Biochemist: The target is UPF0178 protein Bcep1808_1605 from Burkholderia vietnamiensis: MQIFVDADACPAVIKDMLFRVARRTGICVTLVANQFLRTPPSPHIKALQVPAGFDEADARIVELAQPGDLVVTADIPLAAALLDKGAHPLDPRGNWFSRENIDERLSTRAMMEQLRSAGIDTGGPAPFSARDANAFASQLDRFVARHGKP

The starting minibinder is: MKFKLSEAELEGDDEEAIIGLMKYFFDDALEQDYEDEEELKKELYEFYDAFAKVNPRIAELAKEKVKEVLEEWLKRKQ

In silico complex, binder last:
């Protein structure tokens, strides 16, 4: 089992939790982004820089992910593709994507975009918080305990 | 309230969530492979400094965690 990270929008504290998992367990963590990413020196932590372009990082993550892998992302279309491959997409706020919720999440996003285009204030997304980080930490810990062999 | 952890500024007034996050990092530190006691202390004090800025109760809990983790790590080295 490996961990892939859609790193373009991943909070720094979430990346640090993942780096610590890699060092503690030997589970490989790969960050994928179109920008250069600094990573701690470790044989278990990698950064893949992809070309700048629409969906380049997403395509690479789908290509590399295997059944049973953890993938950290907030991108709903990417999560849908990962579920088709049998991977486990988790957003940085600690919420799992599932077959049961993926259509609802897509529909809710589409509805909110239509409301905003019509001039209705939807409030936007909440700032990333300590509650979000704690929720993610809890889910990461449980997943690693259940699946956490290199 | 705001505090900085791992180069990220975190905010929120959910004290229970902050305690959970603190526990996660201190428990993780105990399981890491440090070269020596000084390397562990440096990281524990960085965590303490981050969490202590939240409020006096969190500061006291973080201080207790530093002591607890250091004692357990030294015990495991025997």
């Amino acid at each position: 089992m490996q961990i892939f990270v859609d790193a373009d929008a991943c909070p720094a504290v979430i990346k640090d939790m993942l780096f610590r998992v890699a060092r503690r367990t030997g589970i490989c963590v790969t960050l994928v982004a179109n920008q250069f990413l600094r990573t701690p020196p470790s044989p278990h932590i990698k950064a893949l820089q992809v070309p700048a372009g629409f969906d380049e990082a997403d395509a690479r993550i789908v290509e590399l992910a295997q059944p049973g892998d953890l993938v950290v992302t907030a991108d709903i279309p990417l999560a849908a593709a990962l579920l088709d491959k049998g991977a486990h997409p988790l957003d940085p706020r600690g919420n799992w994507f599932s077959r049961e919720n993926i259509d609802e999440r897509l529909s809710t996003r589409a509805m909110m975009e239509q409301l905003r285009s019509a001039g209705i204030d939807t409030g936007g997304p909440a700032p990333f918080s300590a509650r979000d980080a704690n929720a993610f930490a809890s889910q990461l810990d449980r997943f690693v305990a259940r699946h956490g062999k290199p | 309230m705001k505090f900085k952890l791992s180069e990220a500024e975190l905010e929120g007034d959910d004290e229970e969530a902050i305690i959970g996050l603190m526990k996660y990092f201190f428990d993780d530190a105990l399981e890491q492979d440090y070269e020596d006691e000084e390397e562990l202390k440096k990281e524990l004090y960085e965590f303490y400094d981050a969490f202590a800025k939240v409020n006096p109760r969190i500061a006291e809990l973080a201080k207790e965690k530093v002591k607890e983790v250091l004692e357990e790590w030294l015990k495991r080295k025997q």

Structural biologist: All the structures and binding outcomes we discuss are computed, not measured.

Biochemist: Binder Gly12 has no steady target contact, and Ile18 only grazes target Ala130. Would Gly12Ser + Ile18Val bind any differently from the starting design?

Structural biologist: Yes, slightly more strongly in the prediction, so this mutant becomes our reference for further changes. Neither new residue adds a contact, but binder Ala8, Leu10 and Glu11 do, perhaps because their strand settles differently.

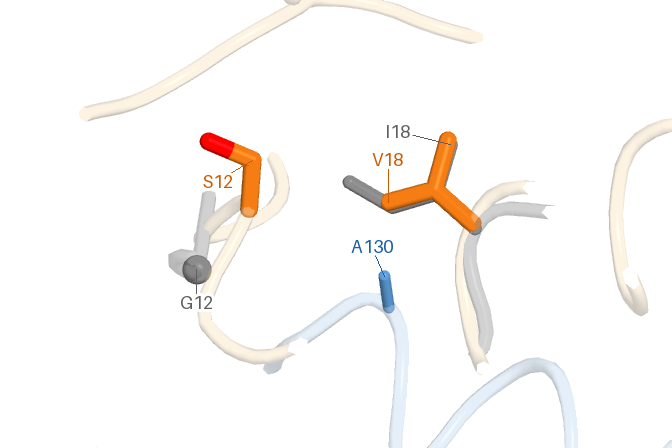
Gly12Ser + Ile18Val is shown with target Ala130, with old side chains gray, new ones orange and target residues blue. In every panel, a dashed line is a polar contact in that particular model; some don't hold up in repeat predictions, and the text doesn't count them.

Biochemist: Binder Glu9 brushes target Phe128, and Phe47 rests against target Arg20. Would Glu9Met + Phe47Asp be a gain or a loss?

Structural biologist: Neither, as modelled, so the reference stays. Met9 meets target Val13 and Phe128 through Ala130, and Asp47 forms a salt bridge with Arg20. But the binder shifts and its Phe3, Leu5 and Ser6 lose contacts, which may cancel the gains.

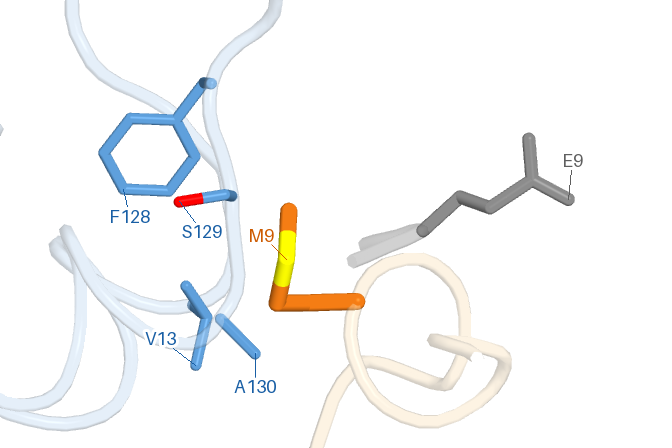
Glu9Met is shown with target Val13, Phe128, Ser129 and Ala130.

Biochemist: Ala8, on the binder's second strand, touches target Val13. Would Ala8Gln be expected to raise or lower binding?

Structural biologist: Raise it, and this mutant becomes the reference. Gln8 keeps that contact and hydrogen-bonds to the backbone of target Ala12 and Val13. Its longer, polar side chain probably helps by engaging groups that alanine cannot.

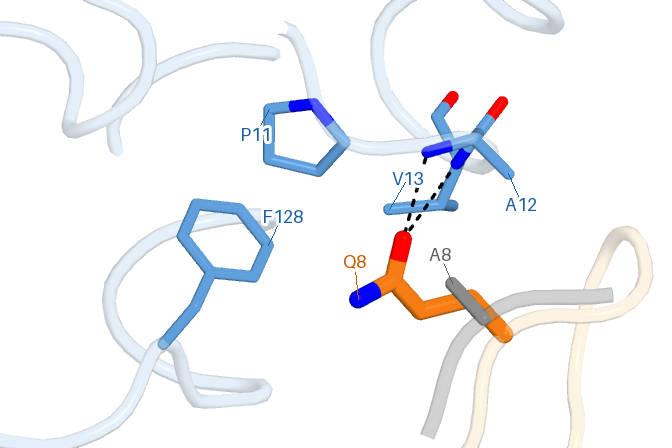
Ala8Gln is shown with target Pro11, Ala12, Val13 and Phe128.

Biochemist: Gln8 now holds that backbone, while binder Ser12 skims target Ala130 and Arg131. What does Gln8Asp + Ser12Gly do to affinity?

Structural biologist: Nothing meaningful is predicted, and the reference stands. Asp8 bonds to the same backbone stretch and also touches target Pro11, suggesting that either polar side chain can serve.

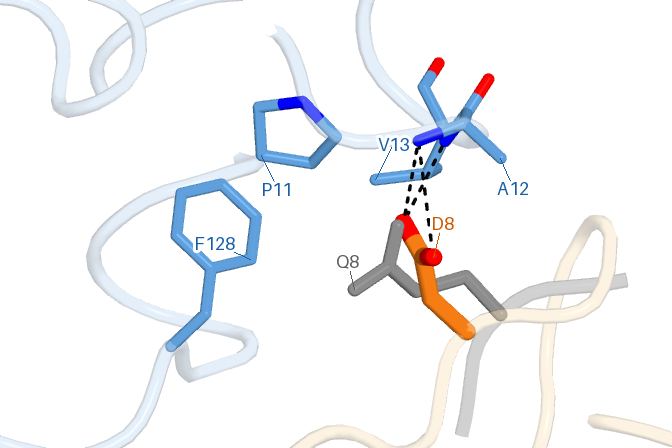
Gln8Asp is shown with target Pro11, Ala12, Val13 and Phe128.

Biochemist: Gly20, in the binder's first helix, hardly reaches target Asn134, and Phe47 lies against target Arg20. Would Gly20His + Phe47Asp bind any differently?

Structural biologist: No, predicted binding is essentially the same, so we keep the reference. His20 hydrogen-bonds to Asn134 and Asp47 pairs with Arg20, but binder Phe3, Leu10 and Glu11 lose contacts with target Ala130, possibly an even trade.

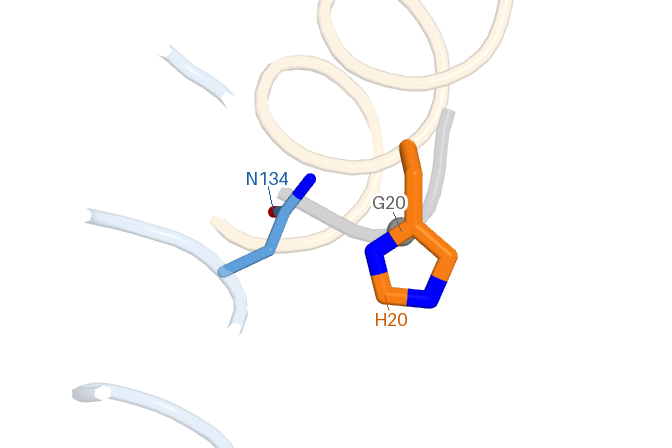
Gly20His is shown with target Asn134.

Biochemist: Would Gln8Ile, replacing the side chain bonded to target Ala12 and Val13, be a gain or a loss?

Structural biologist: Probably a loss, by the prediction, so Gln8 stays. Ile8 still touches Val13, but its hydrocarbon side chain cannot hydrogen-bond. That fits the idea that polar bonding matters here more than bulk.

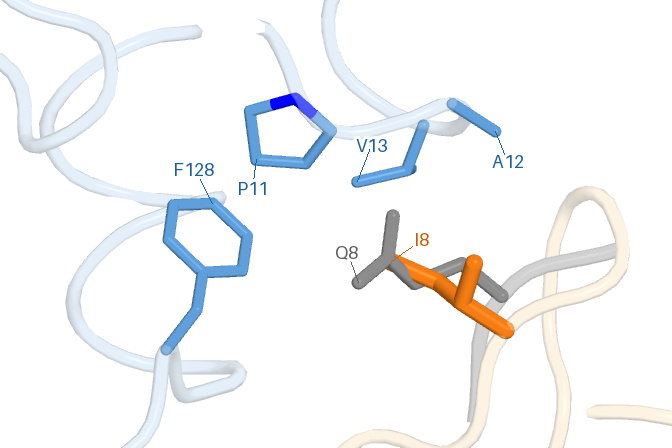
Gln8Ile is shown with target Pro11, Ala12, Val13 and Phe128.

Biochemist: Binder loop residue Ser6 touches target Val13 and hydrogen-bonds to target Asp16, while Ala29 has no steady partner. Should Ser6Val + Ala29Trp raise or lower binding?

Structural biologist: Lower it sharply, in the prediction, and the reference remains. Val6 touches target Ala12 and Asp16 without the hydrogen bond, and Trp29 reaches target Arg20. Binder Phe3 and Leu5 lose contacts. The missing bond, the added bulk or both could be responsible.

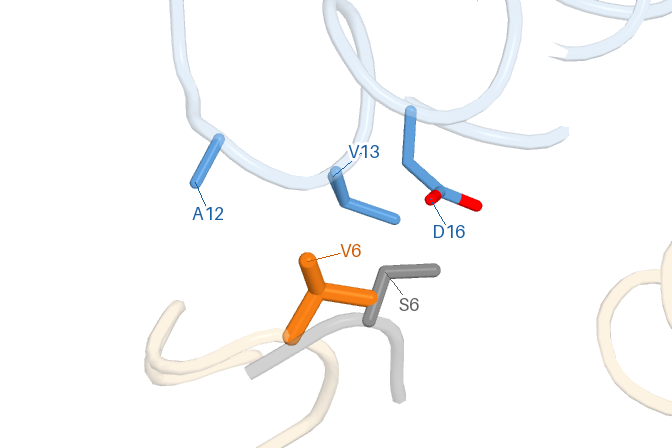
Ser6Val is shown with target Ala12, Val13 and Asp16.

Biochemist: Binder Asp28 forms salt bridges with target Arg20 and Arg24, while binder Gln32 bonds to Arg20's backbone and touches Arg24. What does Asp28Met + Gln32Asp do to affinity?

Structural biologist: It lowers predicted affinity, so the reference holds. Met28 touches Arg20 but has no charge. Asp32 forms a salt bridge with Arg20, apparently too little to replace the lost bridges and backbone bond.

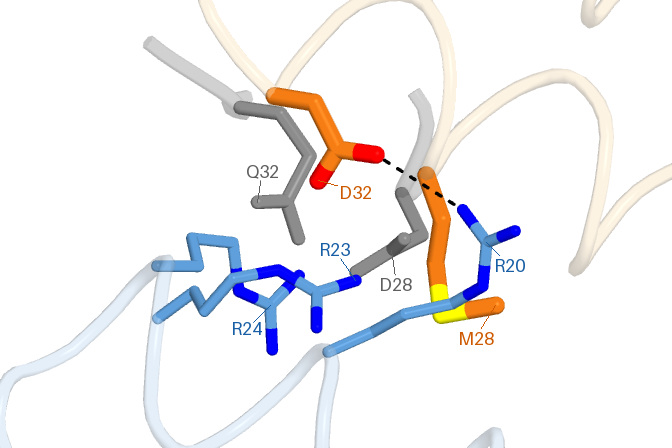
Asp28Met + Gln32Asp is shown with target Arg20, Arg23 and Arg24.

Biochemist: Binder loop residue Asp14 pairs with target Arg131, and Phe47 leans on target Arg20. Would Asp14Glu + Phe47Met bind any differently?

Structural biologist: Yes, far more weakly as modelled, so neither change is kept. Both new residues scarcely touch their arginines. Glu14 retains the charge but loses the salt bridge, so length may matter, though Met47 could share the blame.

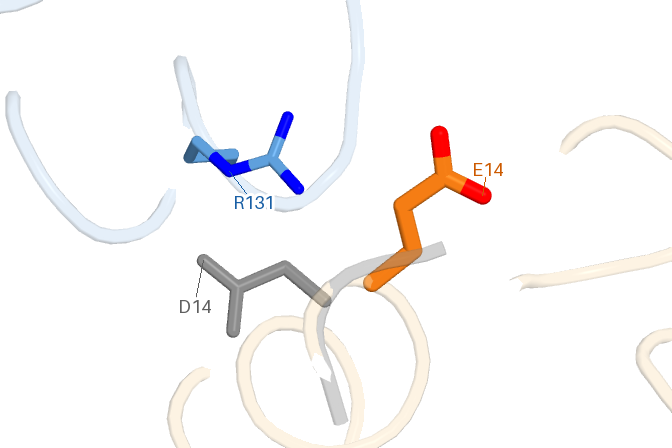
Asp14Glu is shown with target Arg131.

Biochemist: Binder Asp28 bridges target Arg20 and Arg24, and nearby Glu31 touches that same Arg24. Would Asp28Met + Glu31Asn be a gain or a loss?

Structural biologist: A large predicted loss, leaving the reference in place. Met28 makes no salt bridges, Asn31 only grazes Arg24, and binder Gln32 loses its backbone bond. Removing two negative charges probably suits this positive patch poorly.

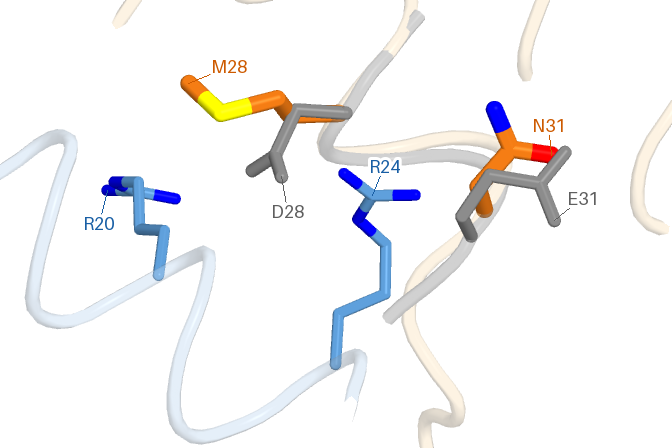
Asp28Met + Glu31Asn is shown with target Arg20 and Arg24.

Biochemist: Leu70, in the binder's third helix, makes no lasting target contact. Would Leu70Ile be expected to raise or lower binding?

Structural biologist: Neither; computed binding is about level, and the reference stays. Ile70 is also off the interface, and binder Gln32's move from target Arg24 to Arg23 brings no evident benefit.

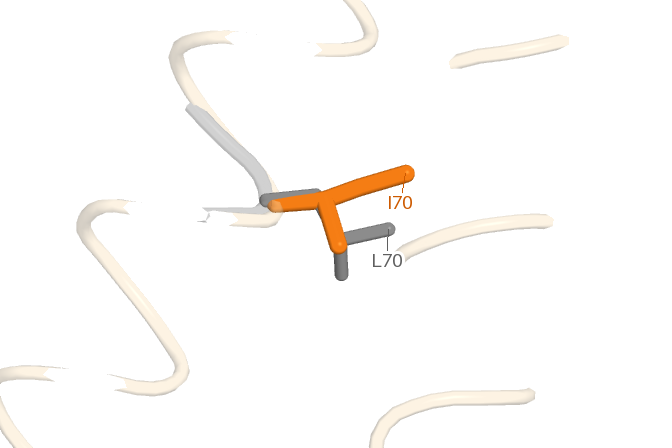
Leu70Ile is shown with no target residue close enough to draw.

Biochemist: Binder Gly20 brushes target Asn134, while Gln32 bonds to target Arg20's backbone and touches target Arg24. What does Gly20Ser + Gln32Phe do to affinity?

Structural biologist: It greatly lowers modelled affinity, so we retain the reference. Ser20 adds little contact, and Phe32 lies against target Arg23 without the hydrogen bond. Losing that bond may contribute, as may the loss of contacts with target Ala130.

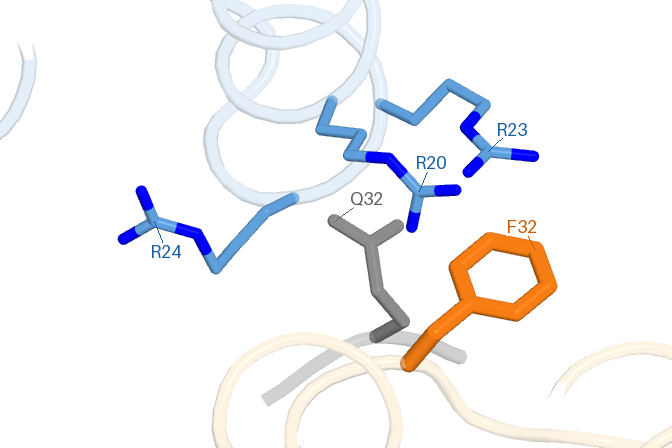
Gln32Phe is shown with target Arg20, Arg23 and Arg24.

Biochemist: Val54 and Lys77, in the binder's second and third helices, lack steady target contacts. Would Val54Ser + Lys77Gln bind any differently?

Structural biologist: Yes, more strongly in the prediction, and this mutant becomes the reference. Neither new residue engages the target. Binder Ala17 gains contact with target Asn134, but the contacts do not really explain the improvement.

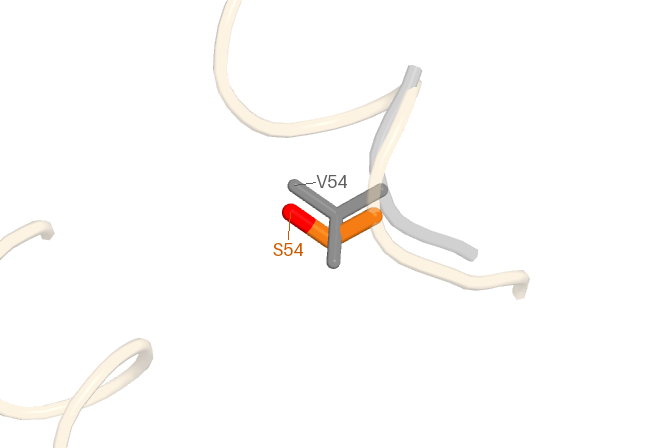
Val54Ser is shown with no target residue close enough to draw.

Biochemist: Binder Phe3 sits against target Ala130, and Ala17 against target Arg131 and Asn134. Would Phe3Trp + Ala17Asp be a gain or a loss?

Structural biologist: A large computed loss, so the reference stands. Trp3 hardly reaches Ala130, and Asp17 touches Ala130 and Arg131 without a salt bridge. Binder Leu10 also loses contacts. The larger ring or the new charge may unsettle the fit.

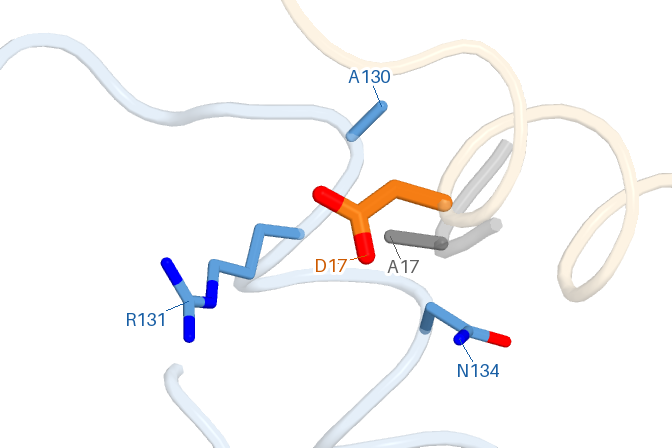
Ala17Asp is shown with target Ala130, Arg131 and Asn134.

Biochemist: Which design comes out best?

Structural biologist: The one carrying Ala8Gln + Gly12Ser + Ile18Val + Val54Ser + Lys77Gln, predicted to bind far better than the start: MKFKLSEQELESDDEEAVIGLMKYFFDDALEQDYEDEEELKKELYEFYDAFAKSNPRIAELAKEKVKEVLEEWLKRQQ

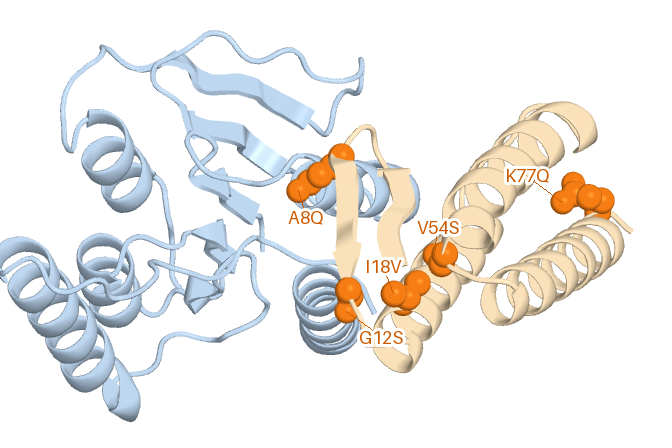
The final complex shows the target in pale blue and the binder in pale orange, with changed side chains as orange spheres.

Biochemist: What does this target want from a binder?

Structural biologist: The predictions favor nonpolar packing flanked by well-placed polar bonds. Binder Phe3, Leu5, Leu10, Leu21, Tyr24 and Phe25 cover a target surface including Val13, Met17, Phe128, Ala130, Ala133 and Ala137, though only Phe3 is varied here. Binder Glu11 adds a backbone bond to Ala130.

On the binder, they favor glutamine or aspartate at position 8 for bonding to the target backbone, Ser6 for target Asp16, and Asp14 for target Arg131. Target Arg20 and Arg24 appear best served by an acidic patch, with binder Asp28 and Glu43 making salt bridges and Gln32 a hydrogen bond. Position 47 seems to accept phenylalanine or aspartate.

They argue against nonpolar replacements at binder positions 6, 28, 32 and probably 8, and against Phe3Trp + Ala17Asp and Asp14Glu + Phe47Met. Most of this evidence comes from paired changes, so each position's share remains uncertain.